# Tuning a minibinder against an Arthrobacter cyclase

The binder covers a mostly helical patch on a cyclase from Arthrobacter sp. Soil736. Alanine, proline, valine, isoleucine and leucine side chains give this surface a nonpolar middle, bordered by polar and acidic groups. The binder is a 93-residue miniprotein that meets it with its first two helices.

Target sequence: MFTLQVSYPVRDYAAWKQAFDSDPAGRAASGARSTRVYRDADDENDVAVHLDFDTKDAAAAFLERLRANVWDNPDIMEPLMAAPPTARILEQVASENPVSG

Starting binder: SRRKLTPRERREKERELRELERKAERQFRKAKSPEEKEVIAKFLVVFVKLIFPGMPPEAADKLYRGLKKALEKGDFELFKKAFIEQGFKALDQ

Co-folded model of the target and the binder:
Amino acid sequence: MFTLQVSYPVRDYAAWKQAFDSDPAGRAASGARSTRVYRDADDENDVAVHLDFDTKDAAAAFLERLRANVWDNPDIMEPLMAAPPTARILEQVASENPVSG
Amino acid sequence: SRRKLTPRERREKERELRELERKAERQFRKAKSPEEKEVIAKFLVVFVKLIFPGMPPEAADKLYRGLKKALEKGDFELFKKAFIEQGFKALDQ
């Protein structure tokens, strides 16, 4: 399991979320198994998105499309972002569930 | 109660639409792949919806389909028509 973590310092969460929900880079077609959207508990415009993939290559391919088709376009990014997004790809090496009763 | 836009409010939204249309024209000329064209059509709809938050879902869908069709054909007049029929039409609501 690999997770693409993205930090989005946005100008306005509601506007960003509408753009995100349009799925412009094709998350549904990318093989992403799940998507989780977070905001900092104290700053709603400090957004994080975690996307899970079966392989590192799938995560990297989606990130490359996201950069090429969205992040590298200032007409898209300037209205939505307060600062450039950042990303990293993490390998899950352990997980723990609550103890079953 | 529903309320019409004041003349000042209408001018402000019209200015926002014209600025968006100029950005859209740049993107129309730059988009080459089907993937790029789909991304541009999606974002243009989002930005129109930010100008007009009450835009009905069916109007947004018509705008998306019109923009995508125009991008696929390379037909700028059809592209501008999509803005007139769905984007600028909202000014008269």

Nothing here is measured in an assay: the structures and all effects on binding are a model's predictions. Every substitution is in the binder, and each variant is compared with the baseline, the best design up to that point.

## 1. Val39 to Thr

Val39, in the binder's second helix, rests against the target's Pro24 and Asn69. Threonine leaves computed binding about level, so the baseline stands. Thr39 keeps Pro24 and hydrogen-bonds to its backbone, but neither it nor binder Glu35 now packs against Asn69. The gain and losses may cancel.

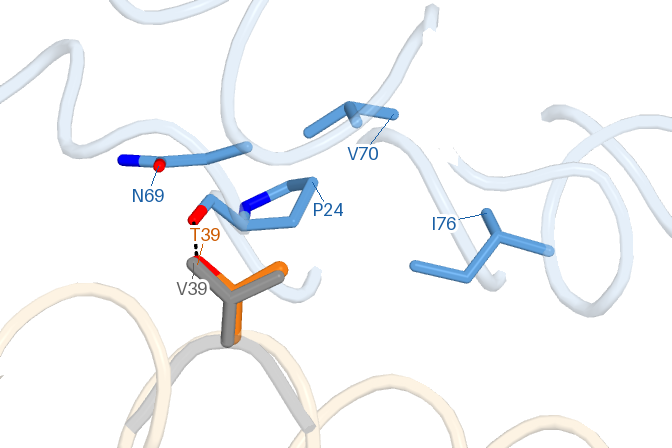
Val39 to Thr near Pro24 and Asn69, with the old side chain gray, the new one orange and target residues blue. Only one of the repeated predictions is pictured each time, with dashes for its possible hydrogen bonds; the discussion ignores those that don't recur across predictions.

## 2. Phe43 to Met and Val46 to His

Both sit in the second helix: Phe43 covers the target's Ala19, Pro24, Val70 and Ile76, while Val46 meets Gln18 and Ala19. The pair comes out far behind in the prediction and is dropped. The model finds no reliable placement for the binder, and either substitution could be responsible.

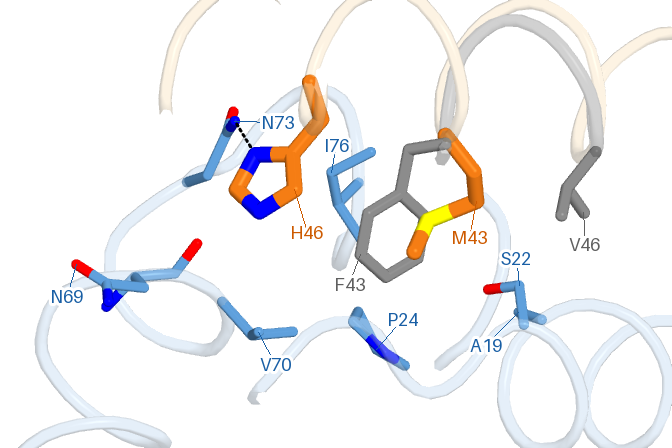
Phe43 to Met and Val46 to His, with target Ala19, Pro24, Val70 and Ile76.

## 3. Glu36 to Ser

Glu36, also in the second helix, only grazes the target's Asn69. With serine, computed binding goes up, and this variant becomes the baseline. Ser36 has no lasting contact with the target, and binder Glu35 loses its salt bridge to target Arg65. These contacts do not explain the gain.

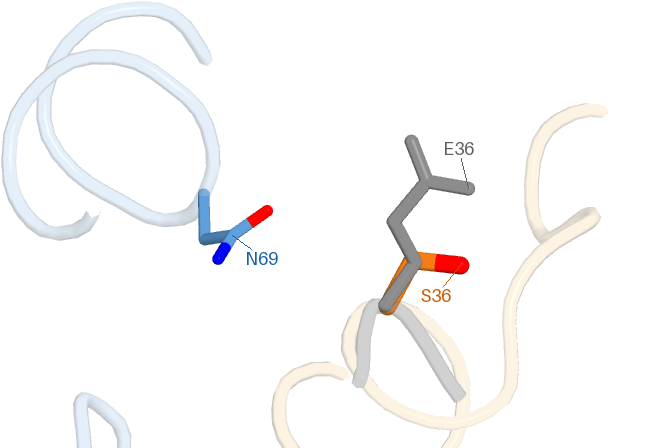
Glu36 to Ser beside target Asn69.

## 4. Phe43 to Met

In the current baseline, the Phe43 ring touches the target's Ala19, Pro24, Val70, Ile76 and Leu80. The modelled interface improves with methionine, which is carried forward. Met43 retains only Ala19, Pro24 and Ile76, but a flexible nonpolar chain may settle among them more easily than a rigid ring. This casts suspicion on His46 in variant 2, although the baseline there was different.

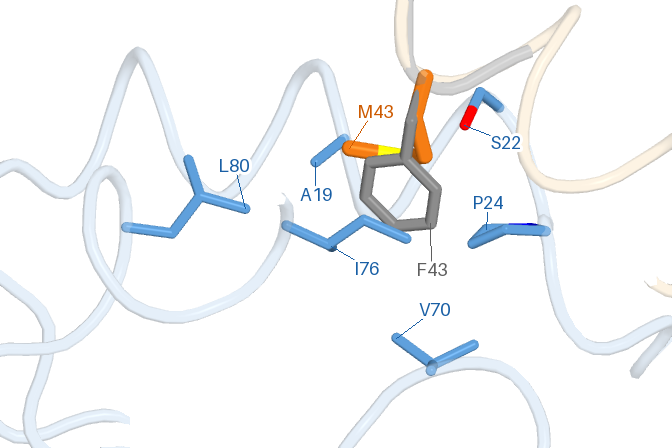
Phe43 to Met among target Ala19, Pro24, Val70, Ile76 and Leu80.

## 5. Lys23 to Arg

Lys23, in the first helix, lies against the target's Asp75. Arginine makes no appreciable difference to the prediction and is not adopted. It offers the same charge and the same contact, which probably explains the tie. Elsewhere, binder Gln27 loses its hydrogen bond to Asp75, and binder Lys42 stops packing against target Ser22.

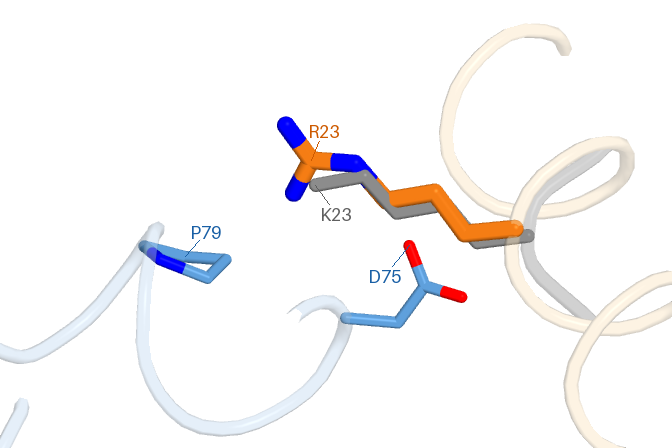
Lys23 to Arg near target Asp75 and Pro79.

## 6. Phe47 to Leu

Phe47 extends from the second helix onto the target's Ile76, Pro79 and Leu80. Leucine is expected to hurt badly, so phenylalanine stays. Leu47 reaches Ile76 and Pro79 but not Leu80, and binder Gln27 no longer packs against target Asp75. The smaller side chain seems unable to cover this nonpolar stretch.

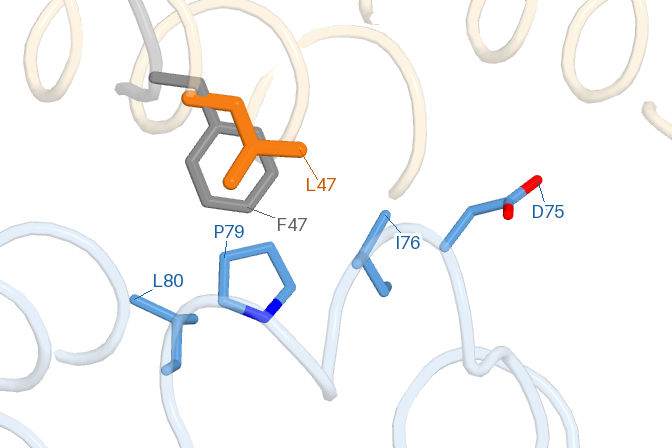
Phe47 to Leu facing target Ile76, Pro79 and Leu80.

## 7. Lys23 to Ala and Met43 to Ile

Lys23 touches the target's Asp75, and Met43 spans Ala19, Pro24 and Ile76. Computed binding goes down, and the baseline holds. Ala23 still touches Asp75, though without a positive charge, while Ile43 keeps Pro24 and Ile76 but misses Ala19. Either change could contribute.

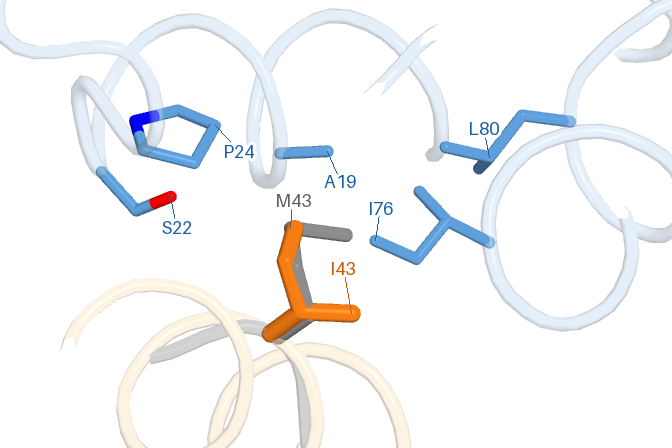
Met43 to Ile near target Ala19, Pro24 and Ile76.

## 8. Phe47 to Val

This substitution again replaces the ring that covers the target's Ile76, Pro79 and Leu80. The variant falls far behind in the prediction and is discarded. Its binding position is too uncertain to read contacts from. Valine is shorter still than leucine, supporting the idea that nonpolar character needs enough reach here.

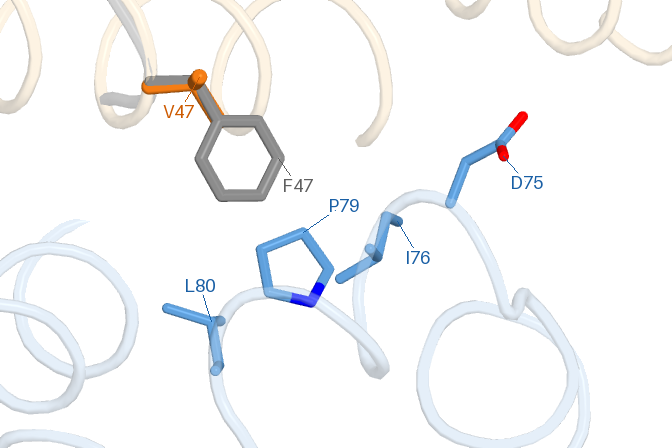
Phe47 to Val near target Ile76, Pro79 and Leu80, with the variant laid onto the earlier design's pose.

## 9. Arg26 to His and Glu35 to Met

Arg26, in the first helix, forms a salt bridge with the target's Asp75; Glu35, in the second, now only brushes Asn69. The modelled interface deteriorates sharply, and neither substitution is kept. Met35 packs against Asn69, while the shorter, largely uncharged His26 scarcely reaches Asp75. Losing the salt bridge is a plausible cost, but it cannot be separated from the change at position 35.

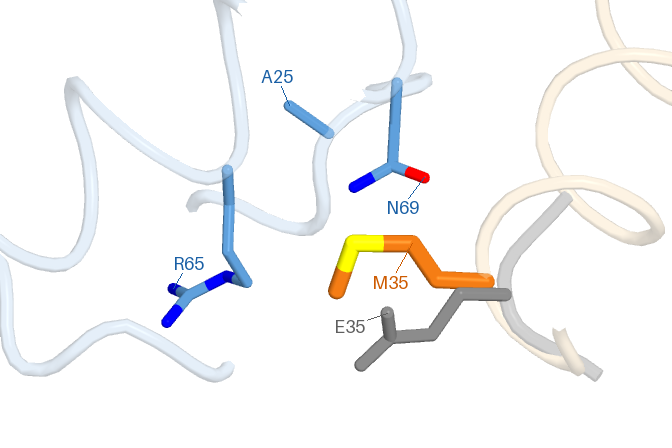
Glu35 to Met near target Arg65 and Asn69.

## 10. Val46 to Ser

Val46 sits against the target's Gln18 and Ala19. With serine, computed binding drops steeply, so valine remains. Ser46 hydrogen-bonds to Gln18 and the Ala19 backbone and still touches Ala19. However, binder Lys42 loses its bond to the target's Ser22 backbone, and binder Phe47 loses Pro79. New hydrogen bonds, which must compete with water, apparently cannot replace valine's nonpolar fit.

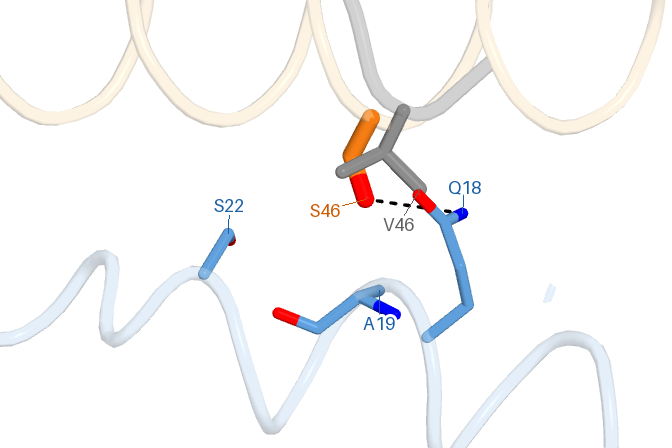
Val46 to Ser beside target Gln18, Ala19 and Ser22.

## 11. Glu35 to Tyr and Met43 to Arg

Glu35 lightly touches the target's Asn69, while Met43 nestles among Ala19, Pro24 and Ile76. Together the substitutions are expected to hurt greatly, and they are dropped. No dependable complex emerges. Placing a charged arginine among nonpolar groups is probably costly, though the tyrosine may share the blame.

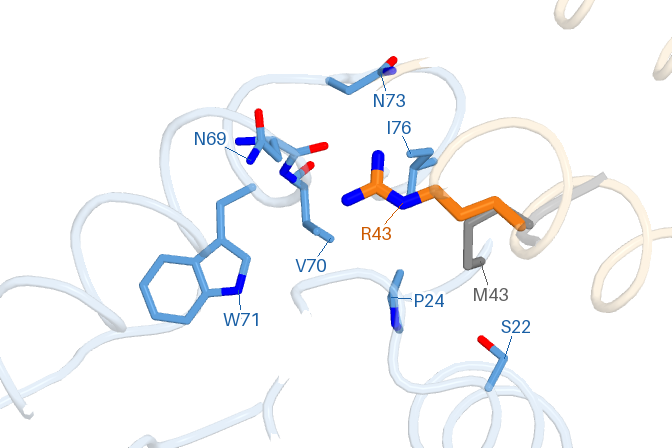
Met43 to Arg near target Pro24, Val70 and Ile76, with the variant laid onto the earlier design's pose.

## 12. Phe47 to Leu and Lys49 to His

Phe47 covers the target's Ile76, Pro79 and Leu80, and Lys49, further along the same helix, skims Gln18. This combination comes out far behind in the prediction, leaving the baseline unchanged. His49 packs against Gln18 and hydrogen-bonds to it, but Leu47 retains only Pro79. Given variant 6, leucine could account for the loss, and histidine does not rescue it.

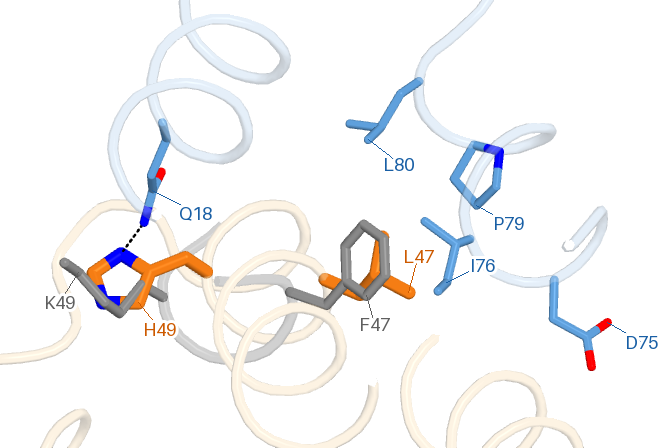
Phe47 to Leu and Lys49 to His, with target Gln18, Ile76, Pro79 and Leu80.

## 13. Met43 to Ile

Met43, which contacts the target's Ala19, Pro24 and Ile76, is now changed alone. Computed binding falls a long way, and methionine is retained. Ile43 again misses Ala19. Both residues are nonpolar, so shape is the likely issue: isoleucine branches close to the backbone and lacks methionine's reach and flexibility.

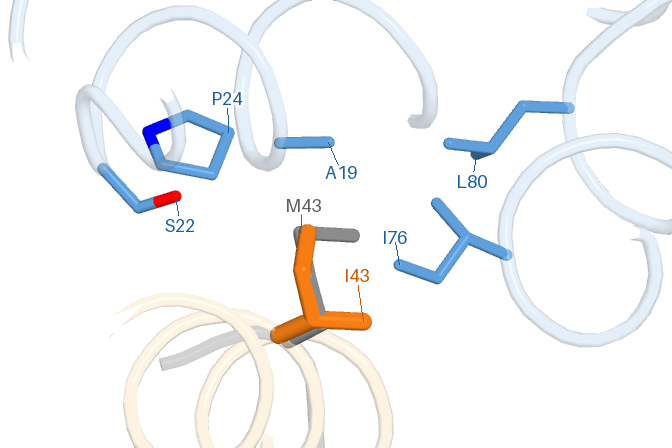
Met43 to Ile among target Ala19, Ser22, Pro24 and Ile76.

## 14. Lys42 to Glu

From the second helix, Lys42 hydrogen-bonds to the backbone of the target's Ser22 and Asp23 and leans on Ser22. Reversing its charge makes the modelled interface deteriorate severely, so lysine stays. The binder adopts a different pose, with Glu42 near the like-charged target Asp72. Glutamate cannot donate hydrogen bonds to backbone carbonyls as lysine can, which may explain the move.

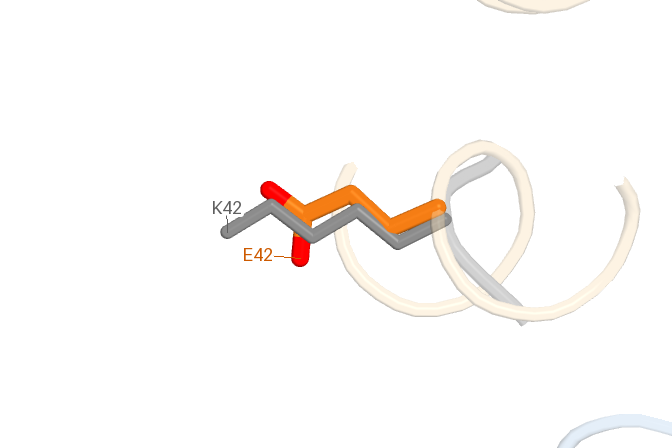
Lys42 to Glu, with the old binder laid onto the new pose and no target residue close enough to draw.

## 15. Glu35 to Thr

Glu35 makes only glancing contact with the target's Asn69. Threonine is expected to hurt substantially and is not kept. Thr35 does pack against Asn69, so the contacts leave the loss unexplained. The result also cautions against blaming variants 9 and 11 wholly on their other substitutions, since both replaced Glu35.

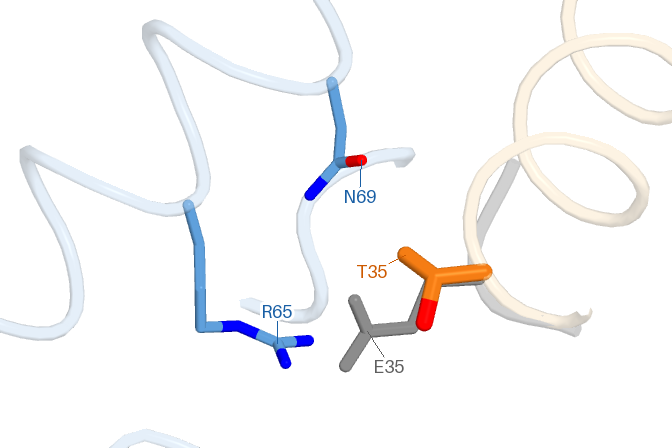
Glu35 to Thr near target Arg65 and Asn69.

## 16. Val46 to Phe and Lys49 to Ser

Val46 meets the target's Gln18 and Ala19, and Lys49 just reaches Gln18. The prediction puts this variant far behind, and the baseline is retained. The model cannot place the binder with confidence. A ring may be too bulky for valine's space, as suspected for His46, but the effect of Ser49 is not isolated.

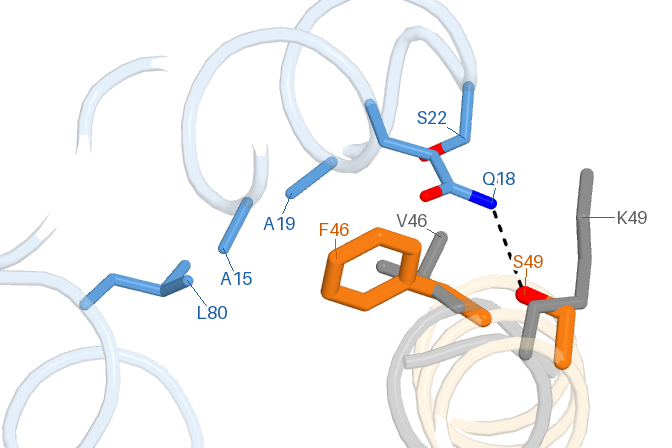
Val46 to Phe and Lys49 to Ser, with target Ala15, Gln18 and Ala19.

## 17. Val39 to Ser

In this baseline, Val39 packs only against the target's Pro24. Serine lowers computed binding and is set aside. Like threonine in variant 1, Ser39 touches Pro24 and hydrogen-bonds to its backbone. It lacks the methyl branch shared by valine and threonine, so it probably fits the proline less snugly.

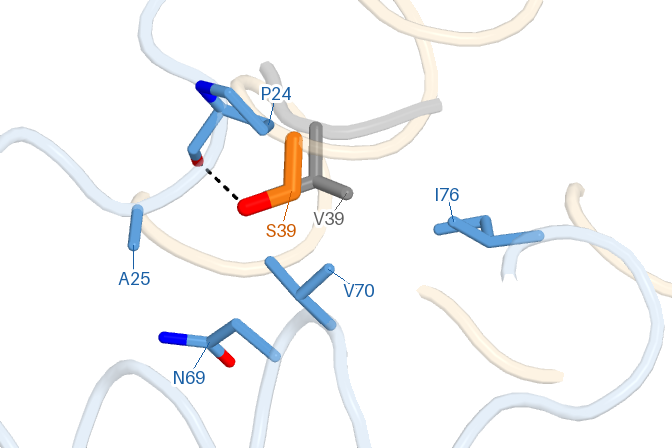
Val39 to Ser near target Pro24, Ala25 and Asn69.

## 18. Val39 to Thr and Ala70 to Gly

Val39 rests on the target's Pro24, whereas binder Ala70, in the third helix, has no persistent contact with the target. The pair comes out ahead in the prediction and becomes the baseline. Thr39 keeps the packing and adds a hydrogen bond to the Pro24 backbone; Gly70 makes no steady contact either. Threonine alone was neutral on an earlier baseline and glycine is untested alone, so neither can take the credit.

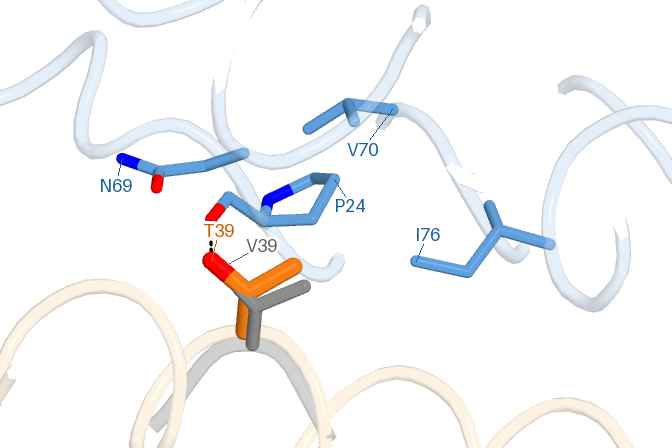
Val39 to Thr near target Pro24 and Asn69.

## 19. Thr39 to Ser and Met43 to Ile

Thr39 packs against and hydrogen-bonds to the target's Pro24, and Met43 touches Ala19, Pro24 and Ile76. Computed binding goes down sharply, and both substitutions are dropped. Each new residue keeps its predecessor's partners, even Ala19, so missing contacts do not explain the result. Each also lowered the prediction on its own earlier, suggesting that quality of fit matters beyond which residues touch.

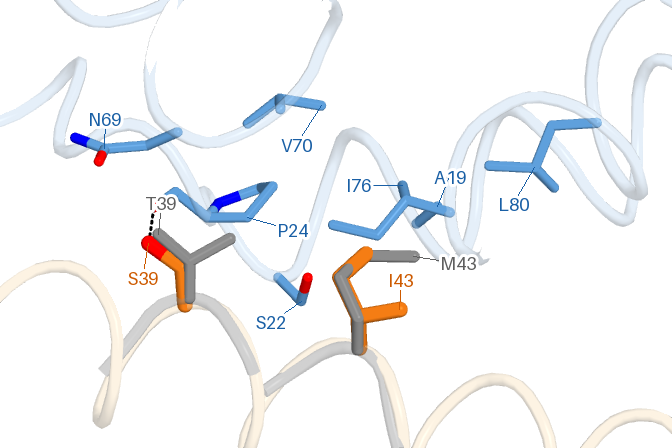
Thr39 to Ser and Met43 to Ile, with target Ala19, Pro24 and Ile76.

## The final design

The best design is variant 18, which carries Glu36 to Ser, Val39 to Thr, Phe43 to Met and Ala70 to Gly. It comes out far ahead of the starting binder in the prediction, with a confidently modelled interface.

Final binder: SRRKLTPRERREKERELRELERKAERQFRKAKSPESKETIAKMLVVFVKLIFPGMPPEAADKLYRGLKKGLEKGDFELFKKAFIEQGFKALDQ

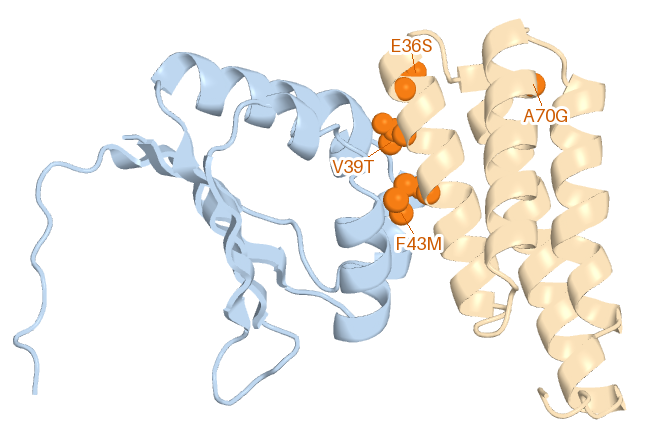
The final complex, with the target pale blue, the binder pale orange and side chains that differ from the start as orange spheres.

## What this target wants from a binder

The predictions favor a nonpolar face on the binder's second helix, with each side chain matched to its space. Position 43 does best with flexible methionine against the target's Ala19, Pro24 and Ile76. Position 47 favors a large ring across Ile76, Pro79 and Leu80, and position 46 a compact valine against Gln18 and Ala19. Binder Leu50 extends this face to target Ala15 but is never varied.

Around that core, the predictions favor a small branched residue at position 39 beside target Pro24, and lysine at 42 near Ser22 and Asp23. The first helix surrounds target Asp75 with Lys23, Arg26 and Gln27, and arginine serves about equally at 23. Serine at 36 and glutamate at 35 are preferred for reasons the contacts do not reveal.

The predictions argue against smaller side chains at 47, isoleucine at 43, serine at 39 or 46, and a negative charge at 42. Rings at 46, arginine at 43 and loss of the Arg26 salt bridge also look unfavorable, though each appears only alongside another substitution. An added hydrogen bond or contact is not enough, by itself, to raise computed binding.